Side-chain recognition between a minibinder and a fungal D-lactate dehydratase

The target was D-lactate dehydratase from Agaricomycetes, possibly a single domain of it, with the sequence: MSKVLFVFTSANKTLAGAQTGWFLPEAAHPYYILTPTHGIDFASPAGPNPEVDEGSVKMFTDEESVKFLKDETVVQKLAHAKKLSDVKVSDYAAIFYIGGNGPVLDLPFDATNIKLASEVGSLLNATDSSGKSIFNGKPFTGFSNAEEEALCKVKEIPFLLEDAIAQKGGKYEKASELWGAHVVVSGILITGQNPASAKGVGEALLKVLKA

The starting design was a 66-residue minibinder: REALFERLLDLVDFMIMRWAAGGLSFVVLRGENADRPLSPEERREFDEAVDEAYAVGRERYLRRLQ

The predicted pose of the binder on its target:
């Protein structure tokens, strides 16, 4: 029986020294979508006790997010989260990378993480029939330029995600309304547009796993 | 070898882009051949390509922060 691996950042401080970590709703919503039917293990680069971004706890007080923090099973999974070097690729049907402001600080630059994701996604196979760029000609979503403008973040971030996807040859998609949920399945990658999509990303993964 | 490197660098770039620009979750699904065991030569080539892709991706990102 295949499981899903939730990977959390181990980072807990920004470059400026402010507290950070994983974003509460990004974990909470997909967790409750998946856990009734699939096993979930938690992991992080350092293993135990990956820290939640406390700003996200204050910002997101919906019932599922509050429940997640108090759920005894979740508390134990976080306390005993696997170190990435201890993860067995063969155990998992998917990796769910939990968002937040912490992940950019460690996960892309952790060689063990890159190996893990590449092995699960089977990127090793140079003779893959699709054989091409992860991006070229394929659909993706993420924060739109309008959403980044609305958050007053355009000058603060090194990439406008809508533009960066297009520059890589991908086909950016978004909901018709600002802050509308939108989810895209593109080969081995599932992306959501914004935090309203967190549940939808979990649902898309569940649908793929049941097929 | 070069195709493997390009795909690995795309993965690194994808992670950087997504998390630097908003910190959103995403999923990596199991690929068709993920269970195939690697020969010692394939393992060495894979590990070397990962190290190179990580180094290149990190350097590009740090330059953008300047």
């Amino acid at each position: 029986m295949s499981k899903v691996l939730f990977v959390f950042t181990s980072a807990n401080k920004t470059l400026a020294g402010a507290q950070t970590g994983w974003f509460l709703p990004e974990a909470a919503h997909p967790y409750y979508i998946l856990t009734p039917t699939h096993g979930i293990d938690f992991a992080s680069p350092a293993g135990p006790n990956p820290e939640v971004d406390e700003g996200s706890v204050k910002m997101f007080t919906d019932e599922e997010s509050v429940k997640f923090l108090k759920d005894e099973t979740v508390v134990q999974k976080l306390a005993h989260a696997k170190k990435l070097s201890d993860v067995k690729v063969s155990d998992y049907a998917a990796i769910f990378y939990i968002g937040g402001n912490g992940p950019v600080l460690d996960l892309p630059f952790d060689a063990t993480n890159i190996k893990l994701a590449s092995e699960v996604g089977s990127l090793l196979n140079a003779t893959d029939s699709s054989g091409k760029s992860i991006f070229n000609g394929k659909p993706f979503t993420g924060f739109s330029n309008a959403e980044e403008e609305a958050l007053c973040k355009v000058k603060e971030i090194p990439f406008l995600l809508e533009d960066a996807i297009a520059q890589k040859g991908g086909k950016y998609e978004k909901a018709s309304e600002l802050w509308g949920a939108h989810v895209v399945v593109s080969g081995i990658l599932i992306t959501g547009q914004n935090p309203a999509s967190a549940k939808g990303v979990g649902e898309a993964l569940l649908k793929v796993l049941k097929a | 070898r070069e195709a493997l490197f390009e795909r690995l660098l795309d993965l690194v770039d994808f992670m950087i882009m997504r998390w630097a620009a908003g910190g959103l979750s995403f999923v990596v699904l199991r690929g068709e051949n993920a269970d195939r065991p690697l020969s010692p030569e394939e393992r060495r080539e894979f590990d070397e390509a990962v190290d190179e892709a990580y180094a290149v991706g990190r350097e590009r990102y740090l330059r953008r922060l300047q």

The site comprised target strands around Tyr97 and Ile190, a helical stretch from Pro103 to Gly121, and nearby loops bearing Phe135 and Phe159. The binder laid its first helix across this largely nonpolar surface, paired a strand (Phe26 to Leu29) with the target's strands, and brought its second helix alongside target Phe109 and Lys115. Below, residues numbered above 66 are the target's, and the others are the binder's unless stated.

All structures and effects on binding were computed, and should be read as plausible estimates rather than measurements. Each design was made from, and compared with, the best one so far, called the working design.

The first design combined Arg30→Gln with Val50→Ile and was predicted to bind more weakly. Arg30, just past the binder's strand, had hydrogen-bonded to the backbone of Val89 and Tyr92; the shorter glutamine lost these bonds but kept the main-chain link to Ala93. In the second helix, Ile50 exchanged contact with Ile114 for Ser118. Either change could have been responsible, and neither was kept.

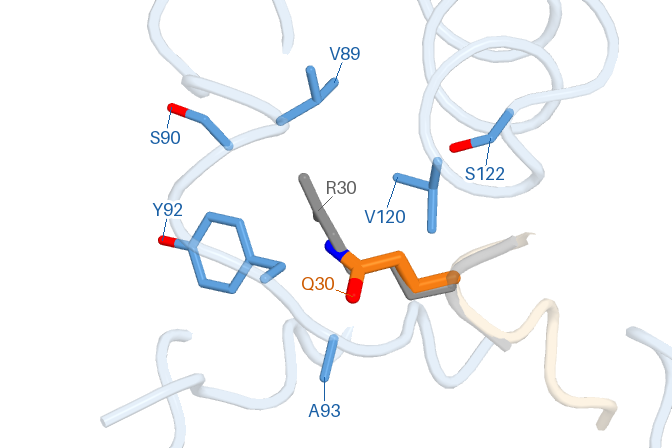
Arg30→Gln near target Val89, Tyr92 and Ala93, with the old side chain in gray, the new one in orange and target residues in blue. Here and below, any dashes link polar atoms that lie close in one sampled model; the text follows the consensus of the predictions, so the two can differ.

Arg18→Met together with Asn33→Gln was predicted to bind more tightly. In the first helix, Arg18 had hydrogen-bonded to the backbone of Thr141 and Gly192. Methionine gave up those bonds, stayed against Thr191 and reached Leu161, plausibly sparing the cost of burying a charge. In the loop, Gln33 formed backbone hydrogen bonds to Ser122 and Asn125, which asparagine had only grazed. The credit could not be divided, and both mutations entered the working design.

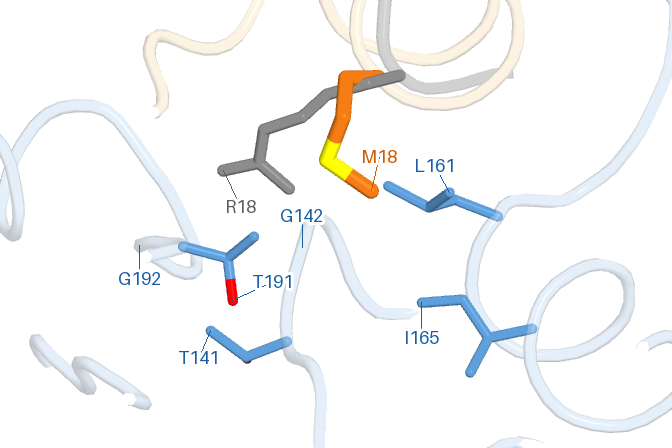
Arg18→Met among target Thr141, Leu161, Thr191 and Gly192.

Leu11→Glu was predicted to be severely damaging. The leucine had rested against Ala117, Ser118 and Leu123, whereas glutamate made only glancing contacts, and nearby Met15 lost Tyr97 and Pro108. A carboxylate is costly to strip of water, and this patch apparently offered no compensation. Leucine was retained.

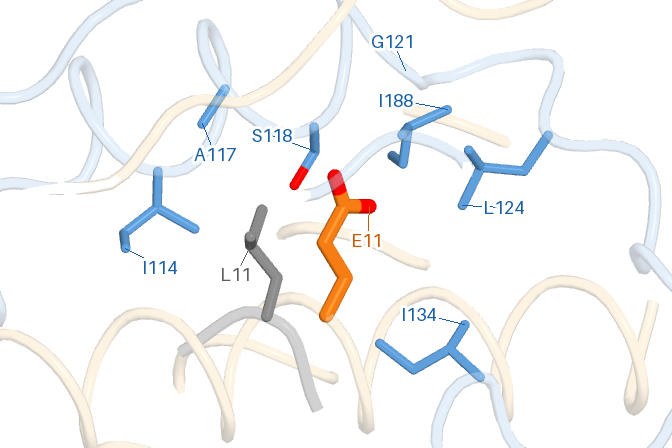
Leu11→Glu beside target Ala117, Ser118 and Ile134.

Phe46→Arg was predicted to be tolerated, with essentially no change. The phenylalanine, in the second helix, had covered Lys115, Ser118, Glu119 and Leu124. Arginine stayed against Lys115 and Leu124 and formed a salt bridge with Glu119, but Arg43 lost its own bridge to that residue. One ion pair seemed simply to replace another, and the mutation was not adopted.

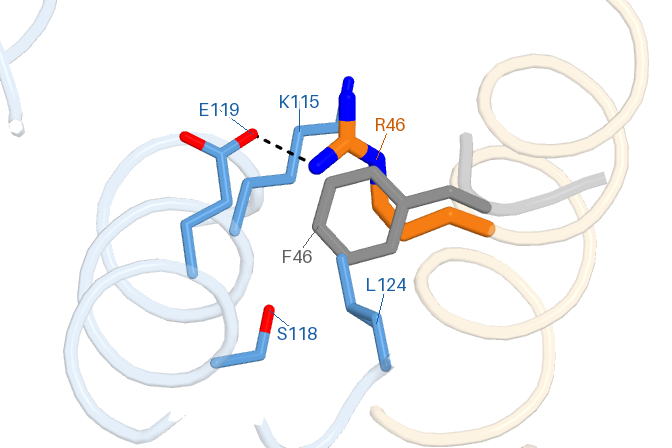
Phe46→Arg with target Lys115, Ser118, Glu119 and Leu124.

With Arg64→Gln, the design was expected to be a weaker binder. Near the end of the second helix, arginine had leaned on Phe159; glutamine touched both Phe159 and Pro158. The contacts did not explain the decline, and arginine stayed.

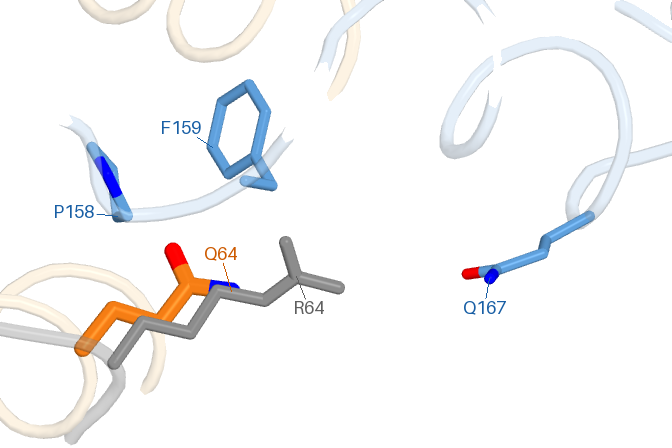
Arg64→Gln near target Pro158 and Phe159.

The pair Arg30→Ile and Phe46→Ala was far inferior by the score. Isoleucine traded the arginine's hydrogen bonds to Val89 and Tyr92 for nonpolar contacts extending to Ala94 and Ile95. Alanine was too short to hold any of the phenylalanine's partners, and Gly31 lost its backbone bond to Val120. This design alone could not apportion the loss, and it was discarded.

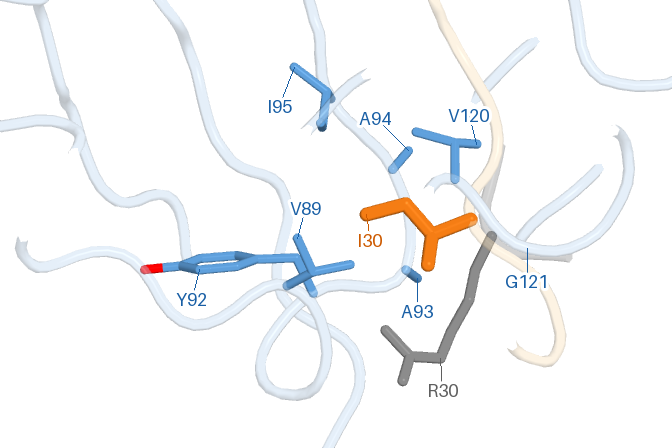
Arg30→Ile beside target Val89, Tyr92, Ala93 and Ile95.

Met15→Tyr with Arg58→Ser was predicted to bind much more weakly. Methionine had fitted among Tyr97, Pro108 and Ile114, but tyrosine left these partners and hydrogen-bonded to the backbone of Ala117. Ser58 lost the arginine's contact with Phe109, and Ile16 lost Phe109 and Phe159. Both helices thus gave up nonpolar contacts, and neither mutation was carried forward.

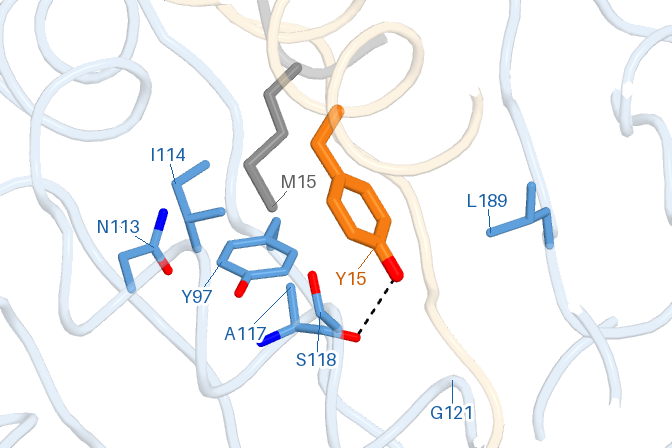
Met15→Tyr among target Tyr97, Ile114 and Ala117.

Arg58→Phe on its own was inferior by the score. Old and new side chains both lay against Phe109, so the contacts gave no clear reason. An aromatic neighbor for a target ring was evidently not enough, and Arg58 remained.

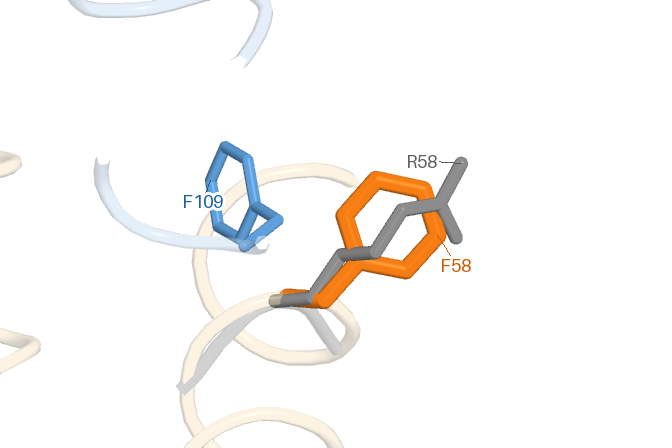
Arg58→Phe next to target Phe109.

Phe26→Leu was expected to make a far weaker binder. This strand residue kept its main-chain hydrogen bond with Tyr97 but lost its side-chain contact there, while Gln33 and Ala34 lost their bonds to Ser122. The broad, flat ring probably filled a space that leucine could not, and it was retained.

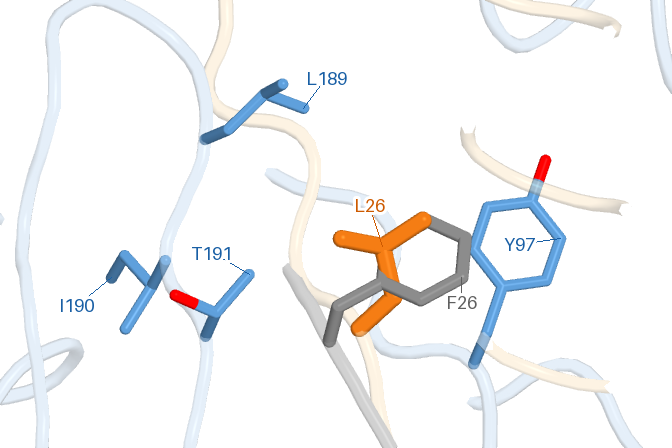
Phe26→Leu with target Tyr97, Leu189 and Thr191.

Further along the strand, Val28→Tyr was predicted to be strongly damaging. The backbone bond to Ile95 survived, but the side chain left Tyr97 for Ala117, Gly121, Ile188 and Leu189. Despite these new neighbors, the large, polar-tipped ring probably crowded a space suited to valine. The working design was unchanged.

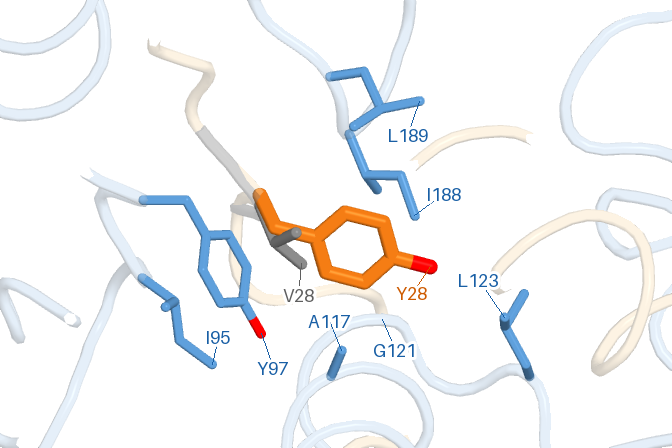
Val28→Tyr among target Tyr97, Ala117, Gly121 and Leu189.

A design carrying Phe14→Met and Asp35→Phe was predicted to bind more weakly. In the first helix, Phe14 had contacted Phe135, Phe140, Leu189 and Thr191, of which methionine kept only Phe135. In the loop, Phe35 settled against Val89, Ser90, Glu119 and Val120, while Arg30 lost its bonds to Val89 and Tyr92. Either the underfilled pocket or the disturbed arginine might have outweighed the new contacts, and both mutations were dropped.

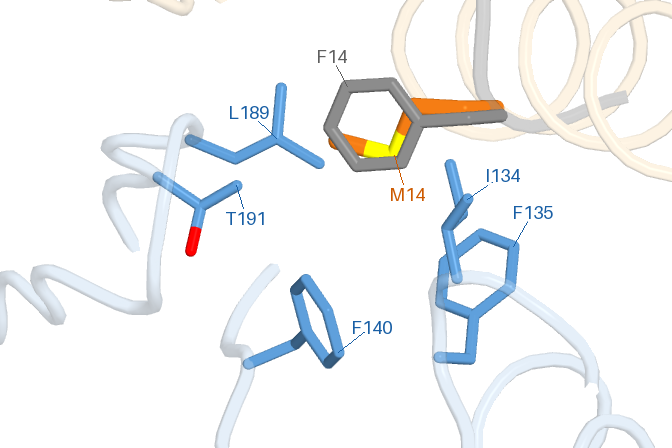
Phe14→Met with target Phe135, Phe140, Leu189 and Thr191.

Gly31→Leu gave a design expected to be a much weaker binder. The glycine's backbone had hydrogen-bonded to Val120 and Ser122. Leucine reached Ile188 but lost those bonds, and Gln33 lost its bonds to Ser122 and Asn125. The loop probably needed glycine's small size or backbone freedom to approach so closely, and glycine stayed.

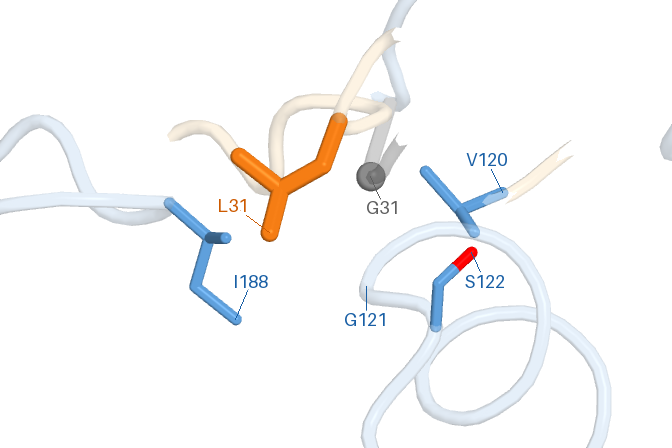
Gly31→Leu near target Val120, Ser122 and Ile188.

Trp19→Met was inferior by the score. Methionine met the same partners from the first helix, namely Tyr97, Pro103, Val104, Leu107 and Pro108, though Ala20 lost Pro158 and Val50 lost Ala111. A slender, flexible chain presumably filled this pocket less completely than the rigid indole, which was kept.

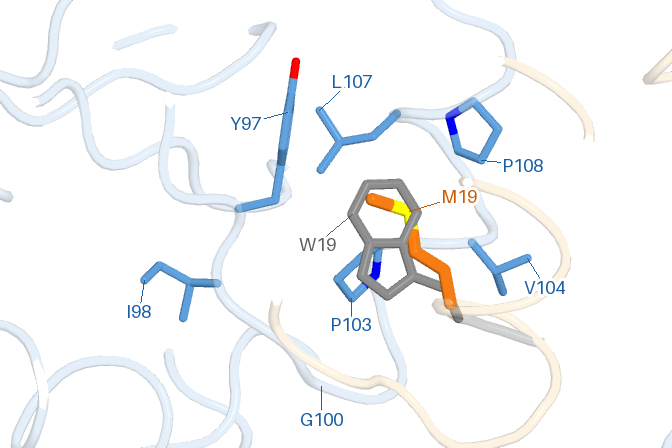
Trp19→Met among target Tyr97, Pro103, Val104, Leu107 and Pro108.

Tyr54→Ile was predicted to be highly advantageous. From the second helix, tyrosine had touched Phe109 and Ala111; isoleucine preserved these contacts and added Ile114. A compact, branched hydrocarbon appeared to fit this nonpolar patch better than a long phenol, although the contact change was modest for so large a gain. This became the working design.

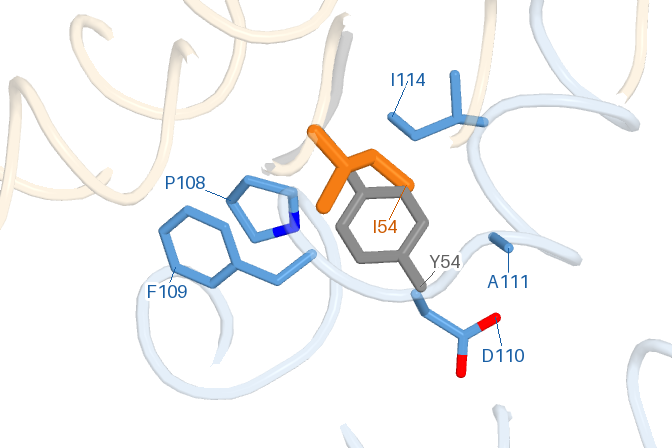
Tyr54→Ile beside target Phe109, Ala111 and Ile114.

The combination of Val27→Ala and Arg58→Pro was predicted to bind far more weakly. Alanine preserved the strand's pairing with Ile190 but no longer reached Phe96 or Leu205, probably leaving a cavity. Proline still touched Phe109, yet it lacks the amide hydrogen that a helix normally needs. Both were plausible liabilities, and the design was set aside.

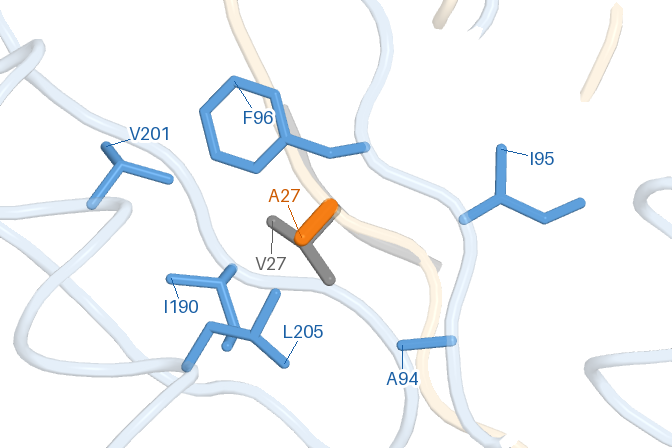
Val27→Ala with target Phe96, Ile190 and Leu205.

Arg7→Ile plus Ala34→Arg was predicted to bind about as tightly as the working design. Early in the first helix, isoleucine replaced a hydrogen bond to the Leu123 backbone with nonpolar contact and lost Ala126. Arg34 left Val120 and only brushed Asn125, while Glu32 gained backbone bonds to Ser122 and Asn125. Gains and losses may have balanced, and neither mutation was adopted.

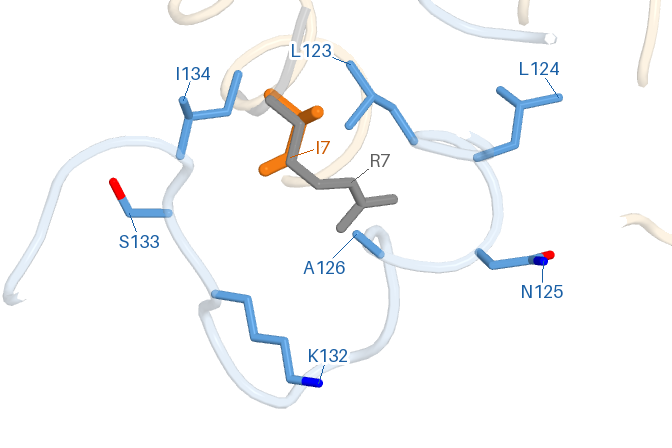
Arg7→Ile near target Leu123, Asn125 and Ala126.

Met15→Phe with Gln33→Glu was expected to be a weaker binder. Phenylalanine retained Tyr97, Pro108 and Ile114 and added Ala117, while glutamate stayed against Asn125 and gained a backbone bond to it. These contacts did not account for the decline; a rigid ring or the added charge might have. Both mutations were left out.

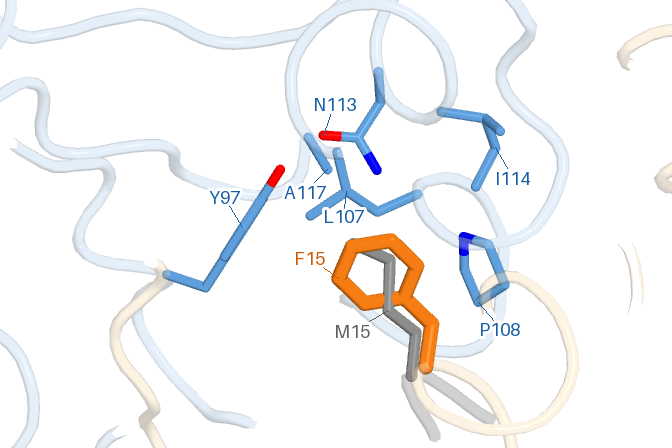
Met15→Phe among target Tyr97, Pro108, Ile114 and Ala117.

Arg30→Ile, this time alone, was predicted to be damaging and was not kept. Isoleucine spread over a nonpolar surface including Ala94, Ile95 and Val120, but lost the hydrogen bonds to Val89 and Tyr92, as glutamine had. This suggested that those bonds were worth more than the added contact. The larger loss when it was paired with Phe46→Ala implicated the alanine too, although the working design had changed in between.

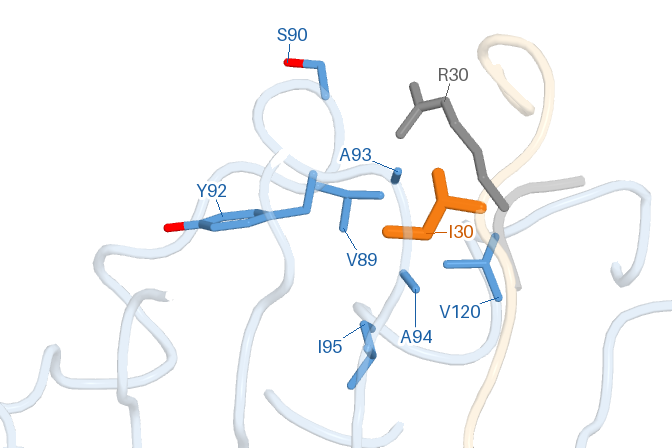
Arg30→Ile with target Val89, Tyr92, Ala93, Ile95 and Val120.

The best design carried Arg18→Met, Asn33→Gln and Tyr54→Ile. It had a confidently modelled interface and was predicted to bind far more tightly than the starting design. Its sequence was: REALFERLLDLVDFMIMMWAAGGLSFVVLRGEQADRPLSPEERREFDEAVDEAIAVGRERYLRRLQ

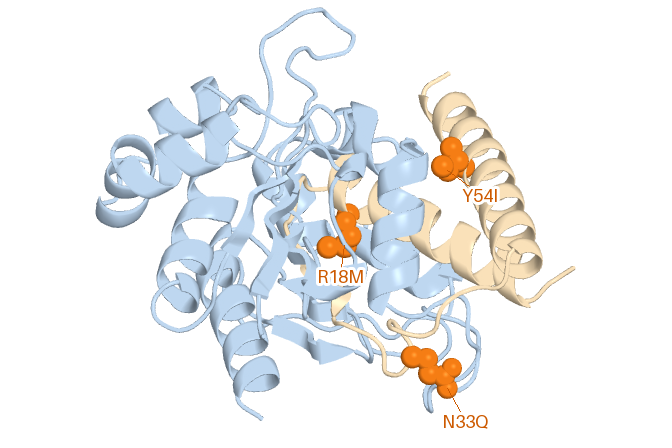
The final complex, with the target in pale blue, the binder in pale orange and the side chains that differ from the start as orange spheres.

For this target, the predictions favored a nonpolar first helix and a paired strand, each with closely matched side chains. In the helix, that meant Leu11 against Ala117 and Leu123, and the large Trp19 between Tyr97 and Pro108. Phe14, Met15 and Met18 belonged to the preferred set, though they were varied only alongside other mutations, as was Val27. The strand favored an aromatic Phe26 and a small Val28 against Tyr97, followed by Arg30 to bond with the target's backbone and Gly31 to let the loop lie close.

In the second helix, the predictions favored a compact, nonpolar Ile54 against Phe109 and Ile114, a long side chain at position 46, whether phenylalanine or arginine, and arginine at positions 58 and 64. The changes to avoid were a charge at position 11, bulk at 28 or 31, and smaller side chains at 19 or 26. Touching more target residues did not in itself improve predicted binding, particularly when it cost hydrogen bonds to the target's backbone around positions 30 and 31.